Client: The target is a type II toxin-antitoxin system HicA family toxin from the Parcubacteria group: MSRLKNWSFKDLENFLRDYKFNLGHIEGSHYFFNGRVNGIDRVVQVIYSKKEKGGQSDKTMKFAVKHSGIPKEYFMEWKASRSVHNEIID

My starting antibody Fv, numbered sequentially along each chain, is: VH: EVQLVESGPGLVQPSQSLSITCTVSGFEFKYSRIHWVRQSPGKGLEWLGVIRVLDRTIYNAAFISRLSITKDNSKSQVFFKMNSLQPNDTAVYYCDRPNNGPNGVAYWGQGTLVTVSA VL: DVLMTQSPLSLPVSLGDQASISCRSSQTLLHSNGHNYLEWYLQKPGQSPKLLIYKASNRAYGVPDRFSGSGSGTDFTLKISRVEAEDLGVYYCFQSLHRQDTFGGGTKLEIK

A model of the two together, with the target as the first chain:
């Protein structure tokens, strides 16, 4: 099973913005992005660390997949080619 | 070295089906998208469709009733099939890997000429 | 469907001239992420198309700086500051924002 490895805060933010999510609010190190996928409102939490090493944890990435409603394979595709499946967000 | 190579039949009789194989090497095929484009006399470039991750496809609406694009990730191959060819389907058919992220790189096959006899 | 209209259809030039090619889309190509999903391709005689410009204004890898792209939304321009013989061919704009992708009709750059 492929895991979503080496996703920085900026990578995940850019991914979410490419899928038309916008920053909703910030609580400490937790950034909450709001979007709409397959007609359903979604909230995705991203963890910021100014210590900056490593990417988002496996747990954070699993929750990003689950809570965004975006298939893991679309994250993989975006990481490789920045391609977006506009049909799920139009 | 990145390559995309189209392999097709050359000559097709009217009303028959066209099958073209695009064989890819030199990049991460599984998570890349592959476009199909044709160029006929009297027309420019015409986008036909795309296959993406999870075998997701989008087809040009004018072709959707007769076009099927599939792939085999283990062979790094994309299969293009179009039914009910007519003489105005004569064209060079290309597969391409469109621009990959921020580096501004796209790769095109050399194209394969398909002639539908009159 | 997004209609992509190029002008002129044919652009005769002398070597060393500046050339300017227009592309107009029937729908905005500006995404909420701030990018325009508009590309320019050159197809030289007997060759496959080659990417020149992506996201409206970024030069593709290896493209000379005499090529520049500009515009946003529905109106886009490709400029060649000094045309060289290797620049001759057909230029296509291409949009990749909307459901199905669309090429413009092409602009042939040719010597007077």

Consultant: Every structure and binding outcome here is a computer prediction, not a measurement.

Client: Would lysine in place of heavy-chain Arg56, with asparagine in place of heavy-chain Gly101, hurt the predicted grip?

Consultant: No, it would improve it in the model, making this variant the template. Lys56 still rests against target His85, while position 101, in CDR-H3, trades a backbone hydrogen bond with target Ser81 for packing on Arg82. Heavy-chain Arg52 shifts from target Glu87 toward Glu77 and Ser83. Neither replacement can take sole credit.

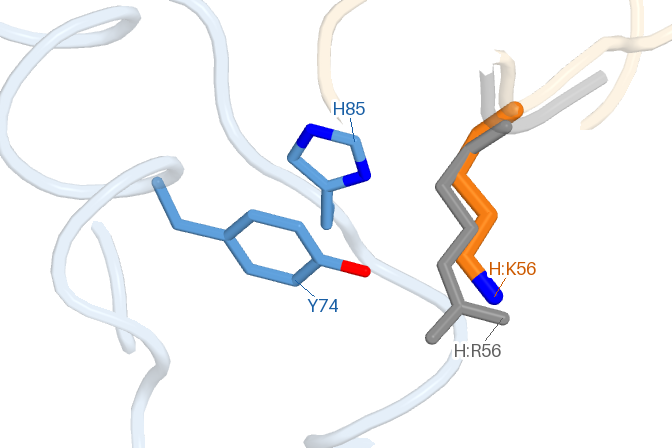
Lysine in place of heavy-chain Arg56 near target Tyr74 and His85, with the old side chain gray, the new orange and target residues blue. These views use one predicted model apiece and draw its polar contacts as dashes; the text goes by what most predictions agree on, which may be fewer bonds.

Client: Rate glutamate in place of light-chain Leu97 as positive, negative or null for predicted affinity.

Consultant: Negative, most likely, so the template stays. This CDR-L3 position goes from grazing target Asn86 to hydrogen bonding with it through the backbone, which doesn't explain the decline.

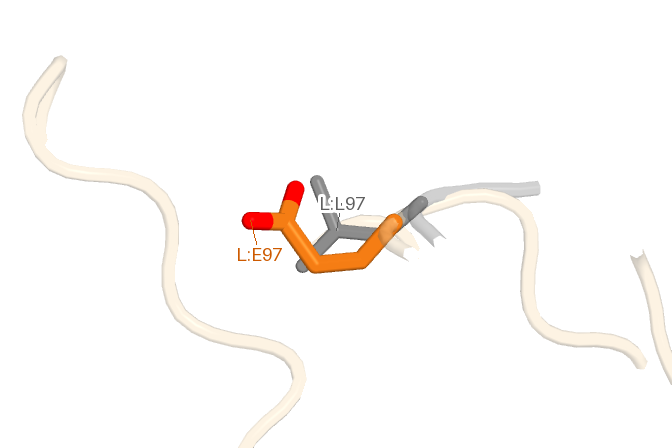
Glutamate in place of light-chain Leu97, with no target residue close enough to draw.

Client: Is weaker binding predicted with lysine in place of heavy-chain Tyr31?

Consultant: Yes, far weaker binding is predicted. The CDR-H1 tyrosine lies against target Met76, and a charged lysine may suit that greasy neighbour poorly. The variant has no reliable pose, so this is only inference.

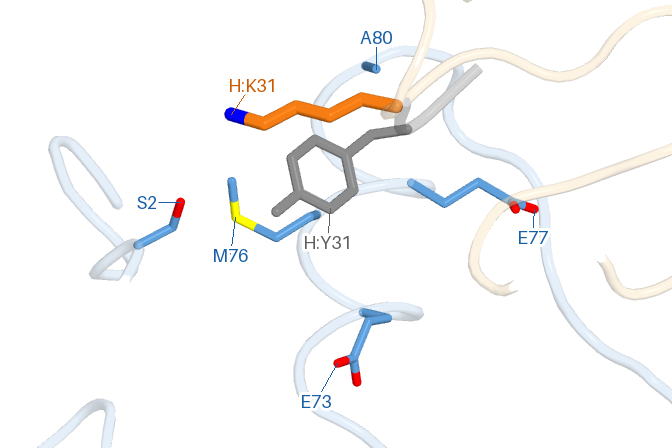
Lysine in place of heavy-chain Tyr31, overlaid on the template's pose near target Glu73, Met76, Glu77 and Ala80.

Client: How does histidine in place of heavy-chain Leu54 alter recognition of the target?

Consultant: Predicted recognition worsens sharply. This CDR-H2 leucine sits against target Glu73 and may fit there better than a flat ring, though the variant's placement is too uncertain to tell.

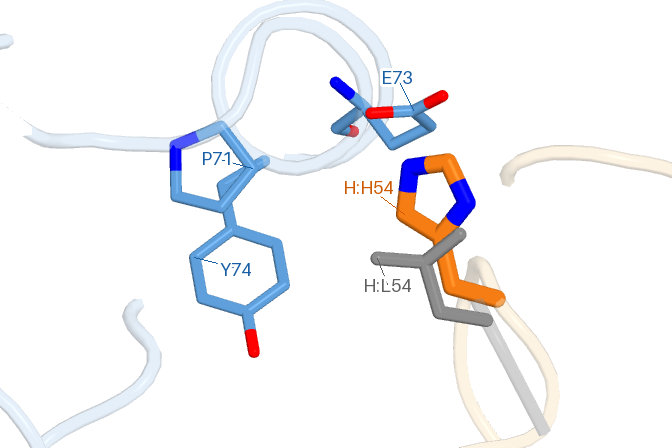
Histidine in place of heavy-chain Leu54, overlaid on the template's pose near target Pro71, Glu73 and Tyr74.

Client: Is glutamine in place of heavy-chain Arg52 likely to harm predicted binding?

Consultant: Yes, it is predicted to be very harmful. This CDR-H2 arginine forms a salt bridge with target Glu77 and hydrogen bonds with Ser83, His85 and the Val84 backbone. Glutamine keeps only the packing against His85, presumably lacking the reach and charge for the rest.

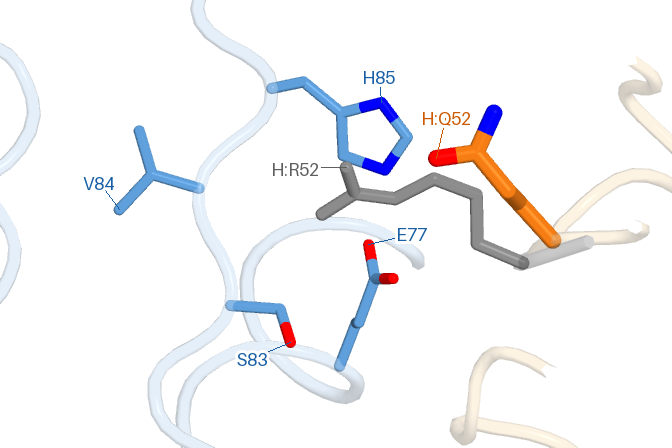
Glutamine in place of heavy-chain Arg52 near target Glu77, Ser83, Val84 and His85.

Client: Should I expect tyrosine in place of heavy-chain Arg33, with aspartate in place of heavy-chain Asn101, to leave binding intact or change it?

Consultant: Expect a change for the worse. In CDR-H1, Tyr33 leans on target Glu77 and Ser83 but loses arginine's hydrogen bond to Ser83. Asp101 still meets target Arg82, while heavy-chain Lys56 leaves His85. Either replacement could be responsible, and neither is kept.

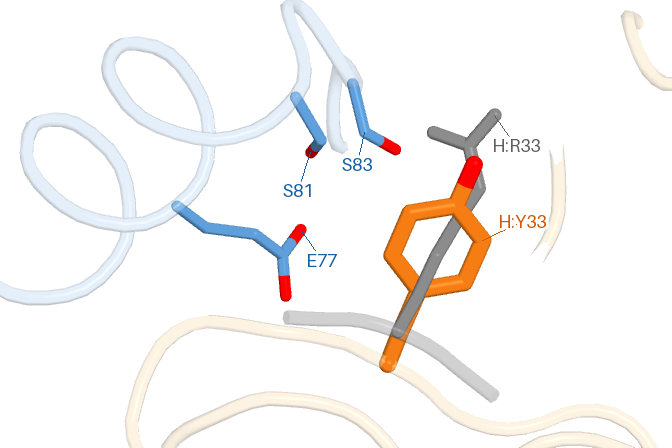
Tyrosine in place of heavy-chain Arg33 near target Glu77, Ser81 and Ser83.

Client: Would proline in place of heavy-chain Arg33 hurt the predicted grip?

Consultant: No, the model shows an improvement, and this becomes the template. Proline touches target Ser83 without the hydrogen bond, and heavy-chain Asn100 gains packing on Ser81. Yet heavy-chain Arg52 loses its links to Glu77 and Ser83, so the contacts don't readily explain the gain.

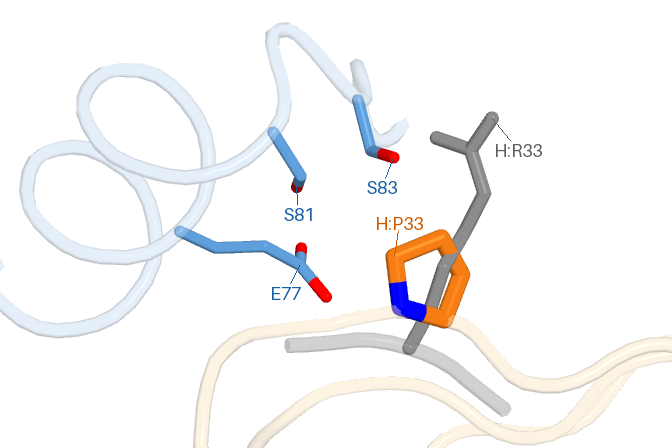
Proline in place of heavy-chain Arg33 near target Glu77, Ser81 and Ser83.

Client: Rate phenylalanine in place of heavy-chain Leu54, with aspartate in place of light-chain Tyr37, for predicted affinity.

Consultant: Strongly negative, most likely. Phe54 reaches target Tyr74 as well as Glu73. In CDR-L1, Tyr37 brushes target Asp18, whereas aspartate makes no lasting contact. The two acids may repel, but this pair can't separate the causes.

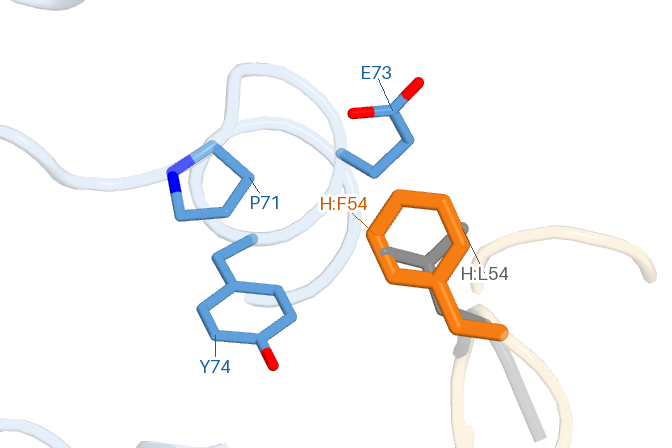
Phenylalanine in place of heavy-chain Leu54 near target Pro71, Glu73 and Tyr74.

Client: Is weaker binding expected with phenylalanine in place of heavy-chain Asn100?

Consultant: No, comparable binding is predicted, and the template stands. The CDR-H3 asparagine rests on target Ser81. Phenylalanine bonds to it backbone to backbone and lies against Arg82, without evident benefit.

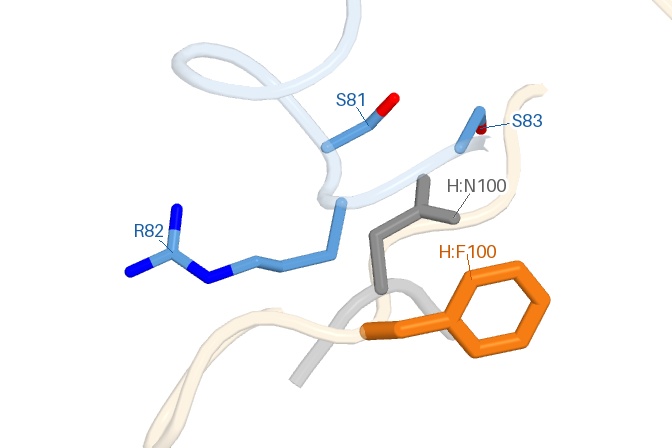
Phenylalanine in place of heavy-chain Asn100 near target Ser81, Arg82 and Ser83.

Client: How do leucine in place of heavy-chain Tyr31 and alanine in place of heavy-chain Ser32 alter recognition?

Consultant: Predicted recognition is essentially unchanged, and neither is adopted. Leucine preserves the packing on target Met76 and Glu77 and the backbone hydrogen bond to Ser81, and adds Ala80. Position 32 only skims the target either way. Here, nonpolar bulk seems enough at 31.

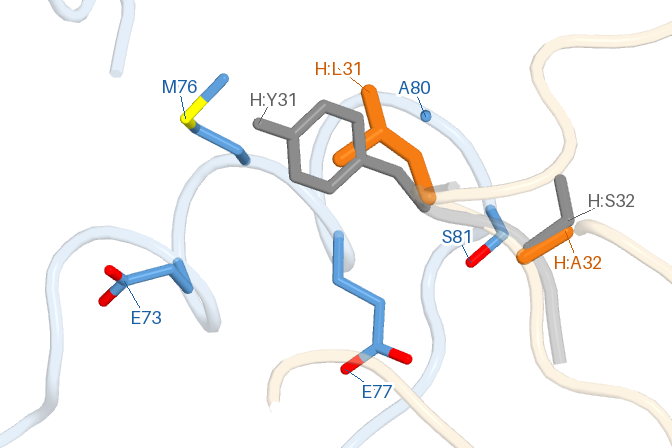
Leucine in place of heavy-chain Tyr31 and alanine in place of Ser32, near target Glu73, Met76, Glu77, Ala80 and Ser81.

Client: On the heavy chain, are arginine in place of Pro33, lysine in place of Pro98 and phenylalanine in place of Asn100 likely to harm predicted binding?

Consultant: No, together they are predicted to be beneficial, and all enter the template. The restored Arg33 keeps the contact with target Ser83, adding a salt bridge to Glu77 and a hydrogen bond to the Val84 backbone. Lys98 grazes target Ser81, which Pro98 doesn't steadily reach, and Phe100 bonds to its backbone. Heavy-chain Arg52 gives up Val84 but bonds to His85 and pairs with Glu87. Giving each arginine its own glutamate may help, though no replacement is isolated.

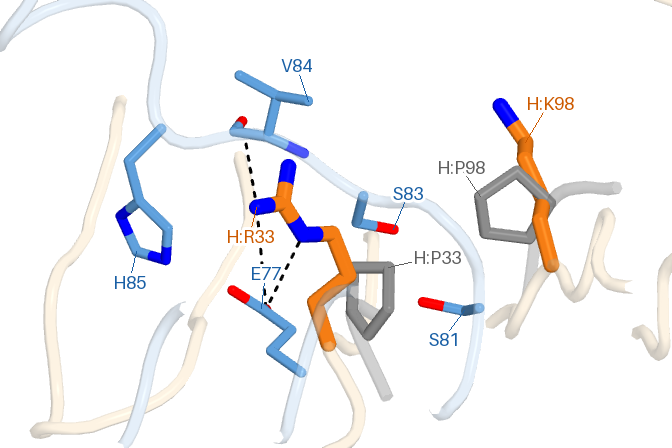
Arginine in place of heavy-chain Pro33 and lysine in place of Pro98, near target Glu77, Ser81, Ser83, Val84 and His85.

Client: Should I expect leucine in place of heavy-chain Tyr31, with phenylalanine in place of heavy-chain Asn99, to leave binding intact?

Consultant: Expect a large change for the worse. Leucine still meets target Met76, but position 99, in CDR-H3, goes from packing on Ser81 to skimming it and Ala80. Leucine's earlier tolerance casts suspicion on the bulky Phe99, although its partner replacement and template differ here.

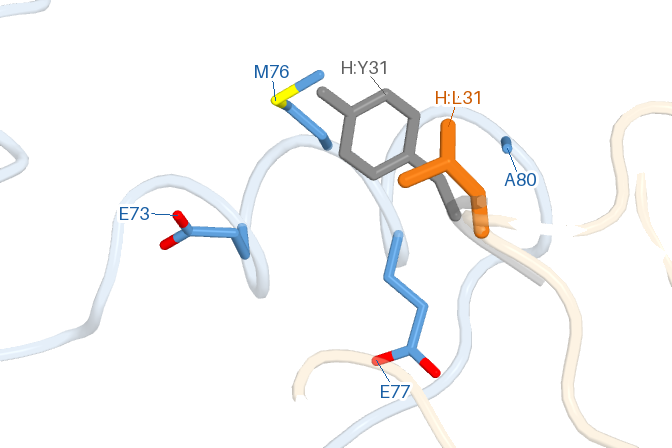
Leucine in place of heavy-chain Tyr31 near target Glu73, Met76, Glu77 and Ala80.

Client: Would serine in place of heavy-chain Asn99, with glutamate in place of light-chain Leu97, hurt the predicted grip?

Consultant: Yes, it would weaken modelled binding. Serine swaps packing on target Ser81 for a hydrogen bond to the Ala80 backbone. Position 97 loses its backbone bond to target Asn86, and a new salt bridge from light-chain Arg99 to Glu87 apparently doesn't compensate.

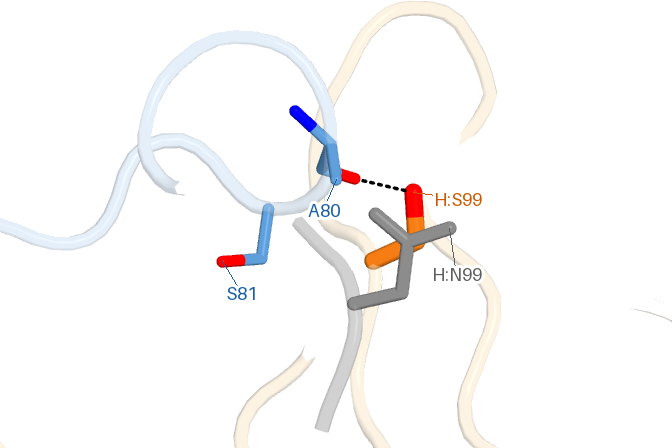
Serine in place of heavy-chain Asn99 near target Ala80 and Ser81.

Client: Rate glycine in place of heavy-chain Tyr31 for predicted affinity.

Consultant: Strongly negative, most likely. Without a side chain, the position only brushes target Met76, Glu77 and Ala80, which supports a need for nonpolar bulk against Met76.

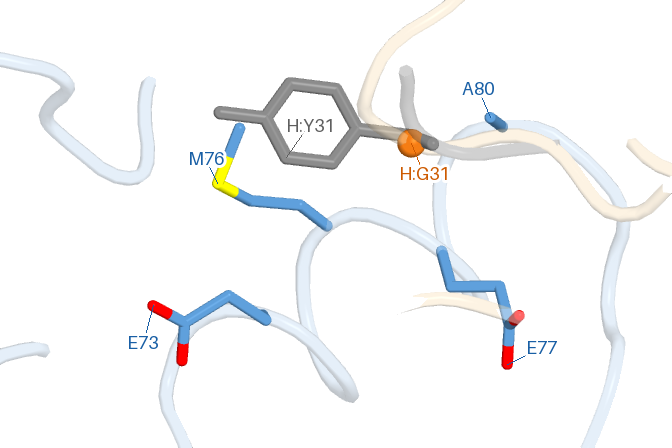
Glycine in place of heavy-chain Tyr31 near target Glu73, Met76, Glu77 and Ala80.

Client: Is weaker binding predicted with serine in place of heavy-chain Asn99 alone?

Consultant: No, comparable binding is expected, so the template keeps asparagine. Serine maintains contact with target Ser81 and bonds to the Ala80 backbone. This points to light-chain Glu97 as the liability in the earlier pair.

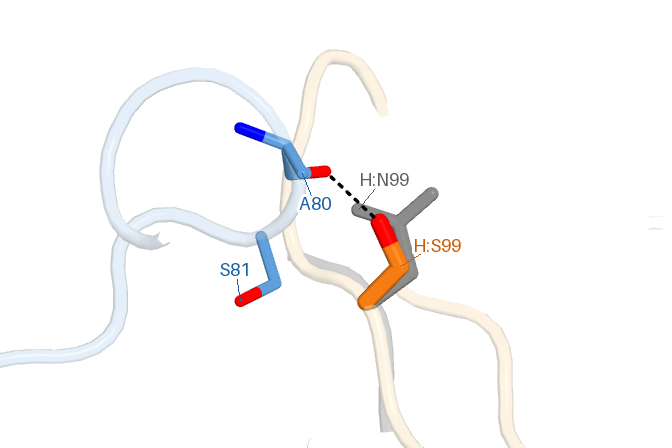
Serine in place of heavy-chain Asn99 on its own, near target Ala80 and Ser81.

Client: How does phenylalanine in place of heavy-chain Leu54 alone alter recognition?

Consultant: Predicted recognition worsens. The ring adds target Tyr74 to leucine's contact with Glu73, but heavy-chain Lys56 loses His85. As with histidine, a ring seems to fit less well.

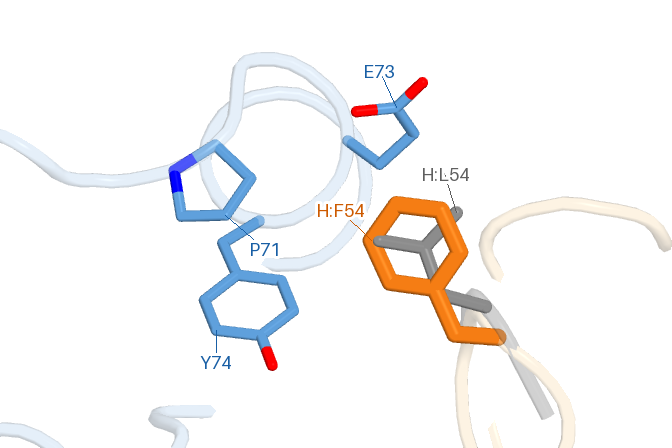
Phenylalanine in place of heavy-chain Leu54 on its own, near target Pro71, Glu73 and Tyr74.

Client: Which design comes out best?

Consultant: The current template, with heavy-chain Lys56, Lys98, Phe100 and Asn101, and Arg33 restored. It is predicted to bind far better than the start, with moderate confidence in its interface: VH: EVQLVESGPGLVQPSQSLSITCTVSGFEFKYSRIHWVRQSPGKGLEWLGVIRVLDKTIYNAAFISRLSITKDNSKSQVFFKMNSLQPNDTAVYYCDRKNFNPNGVAYWGQGTLVTVSA VL: DVLMTQSPLSLPVSLGDQASISCRSSQTLLHSNGHNYLEWYLQKPGQSPKLLIYKASNRAYGVPDRFSGSGSGTDFTLKISRVEAEDLGVYYCFQSLHRQDTFGGGTKLEIK

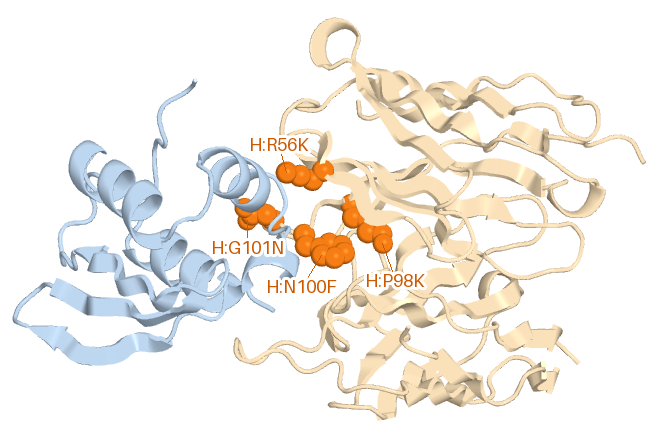
The final complex, target pale blue and binder pale orange, with side chains differing from the start as orange spheres.

Client: What does this target want from a binder?

Consultant: The predictions favor nonpolar bulk at heavy-chain 31 against target Met76, leucine at 54 against Glu73, and arginine at 52 reaching His85 and a nearby glutamate. Heavy-chain Arg33 pairs with target Glu77 in the best design, though proline also does well in an earlier template. CDR-H3 follows target Lys79 to Arg82, seemingly preferring a small polar residue at 99. Light-chain His31 and Asn33, never varied, hold target Asp18.

The predictions argue against lysine or glycine at heavy-chain 31, glutamine at 52, rings at 54 and glutamate at light-chain 97. Phenylalanine at heavy-chain 99 and aspartate at light-chain 37 are suspect, but appear only in pairs.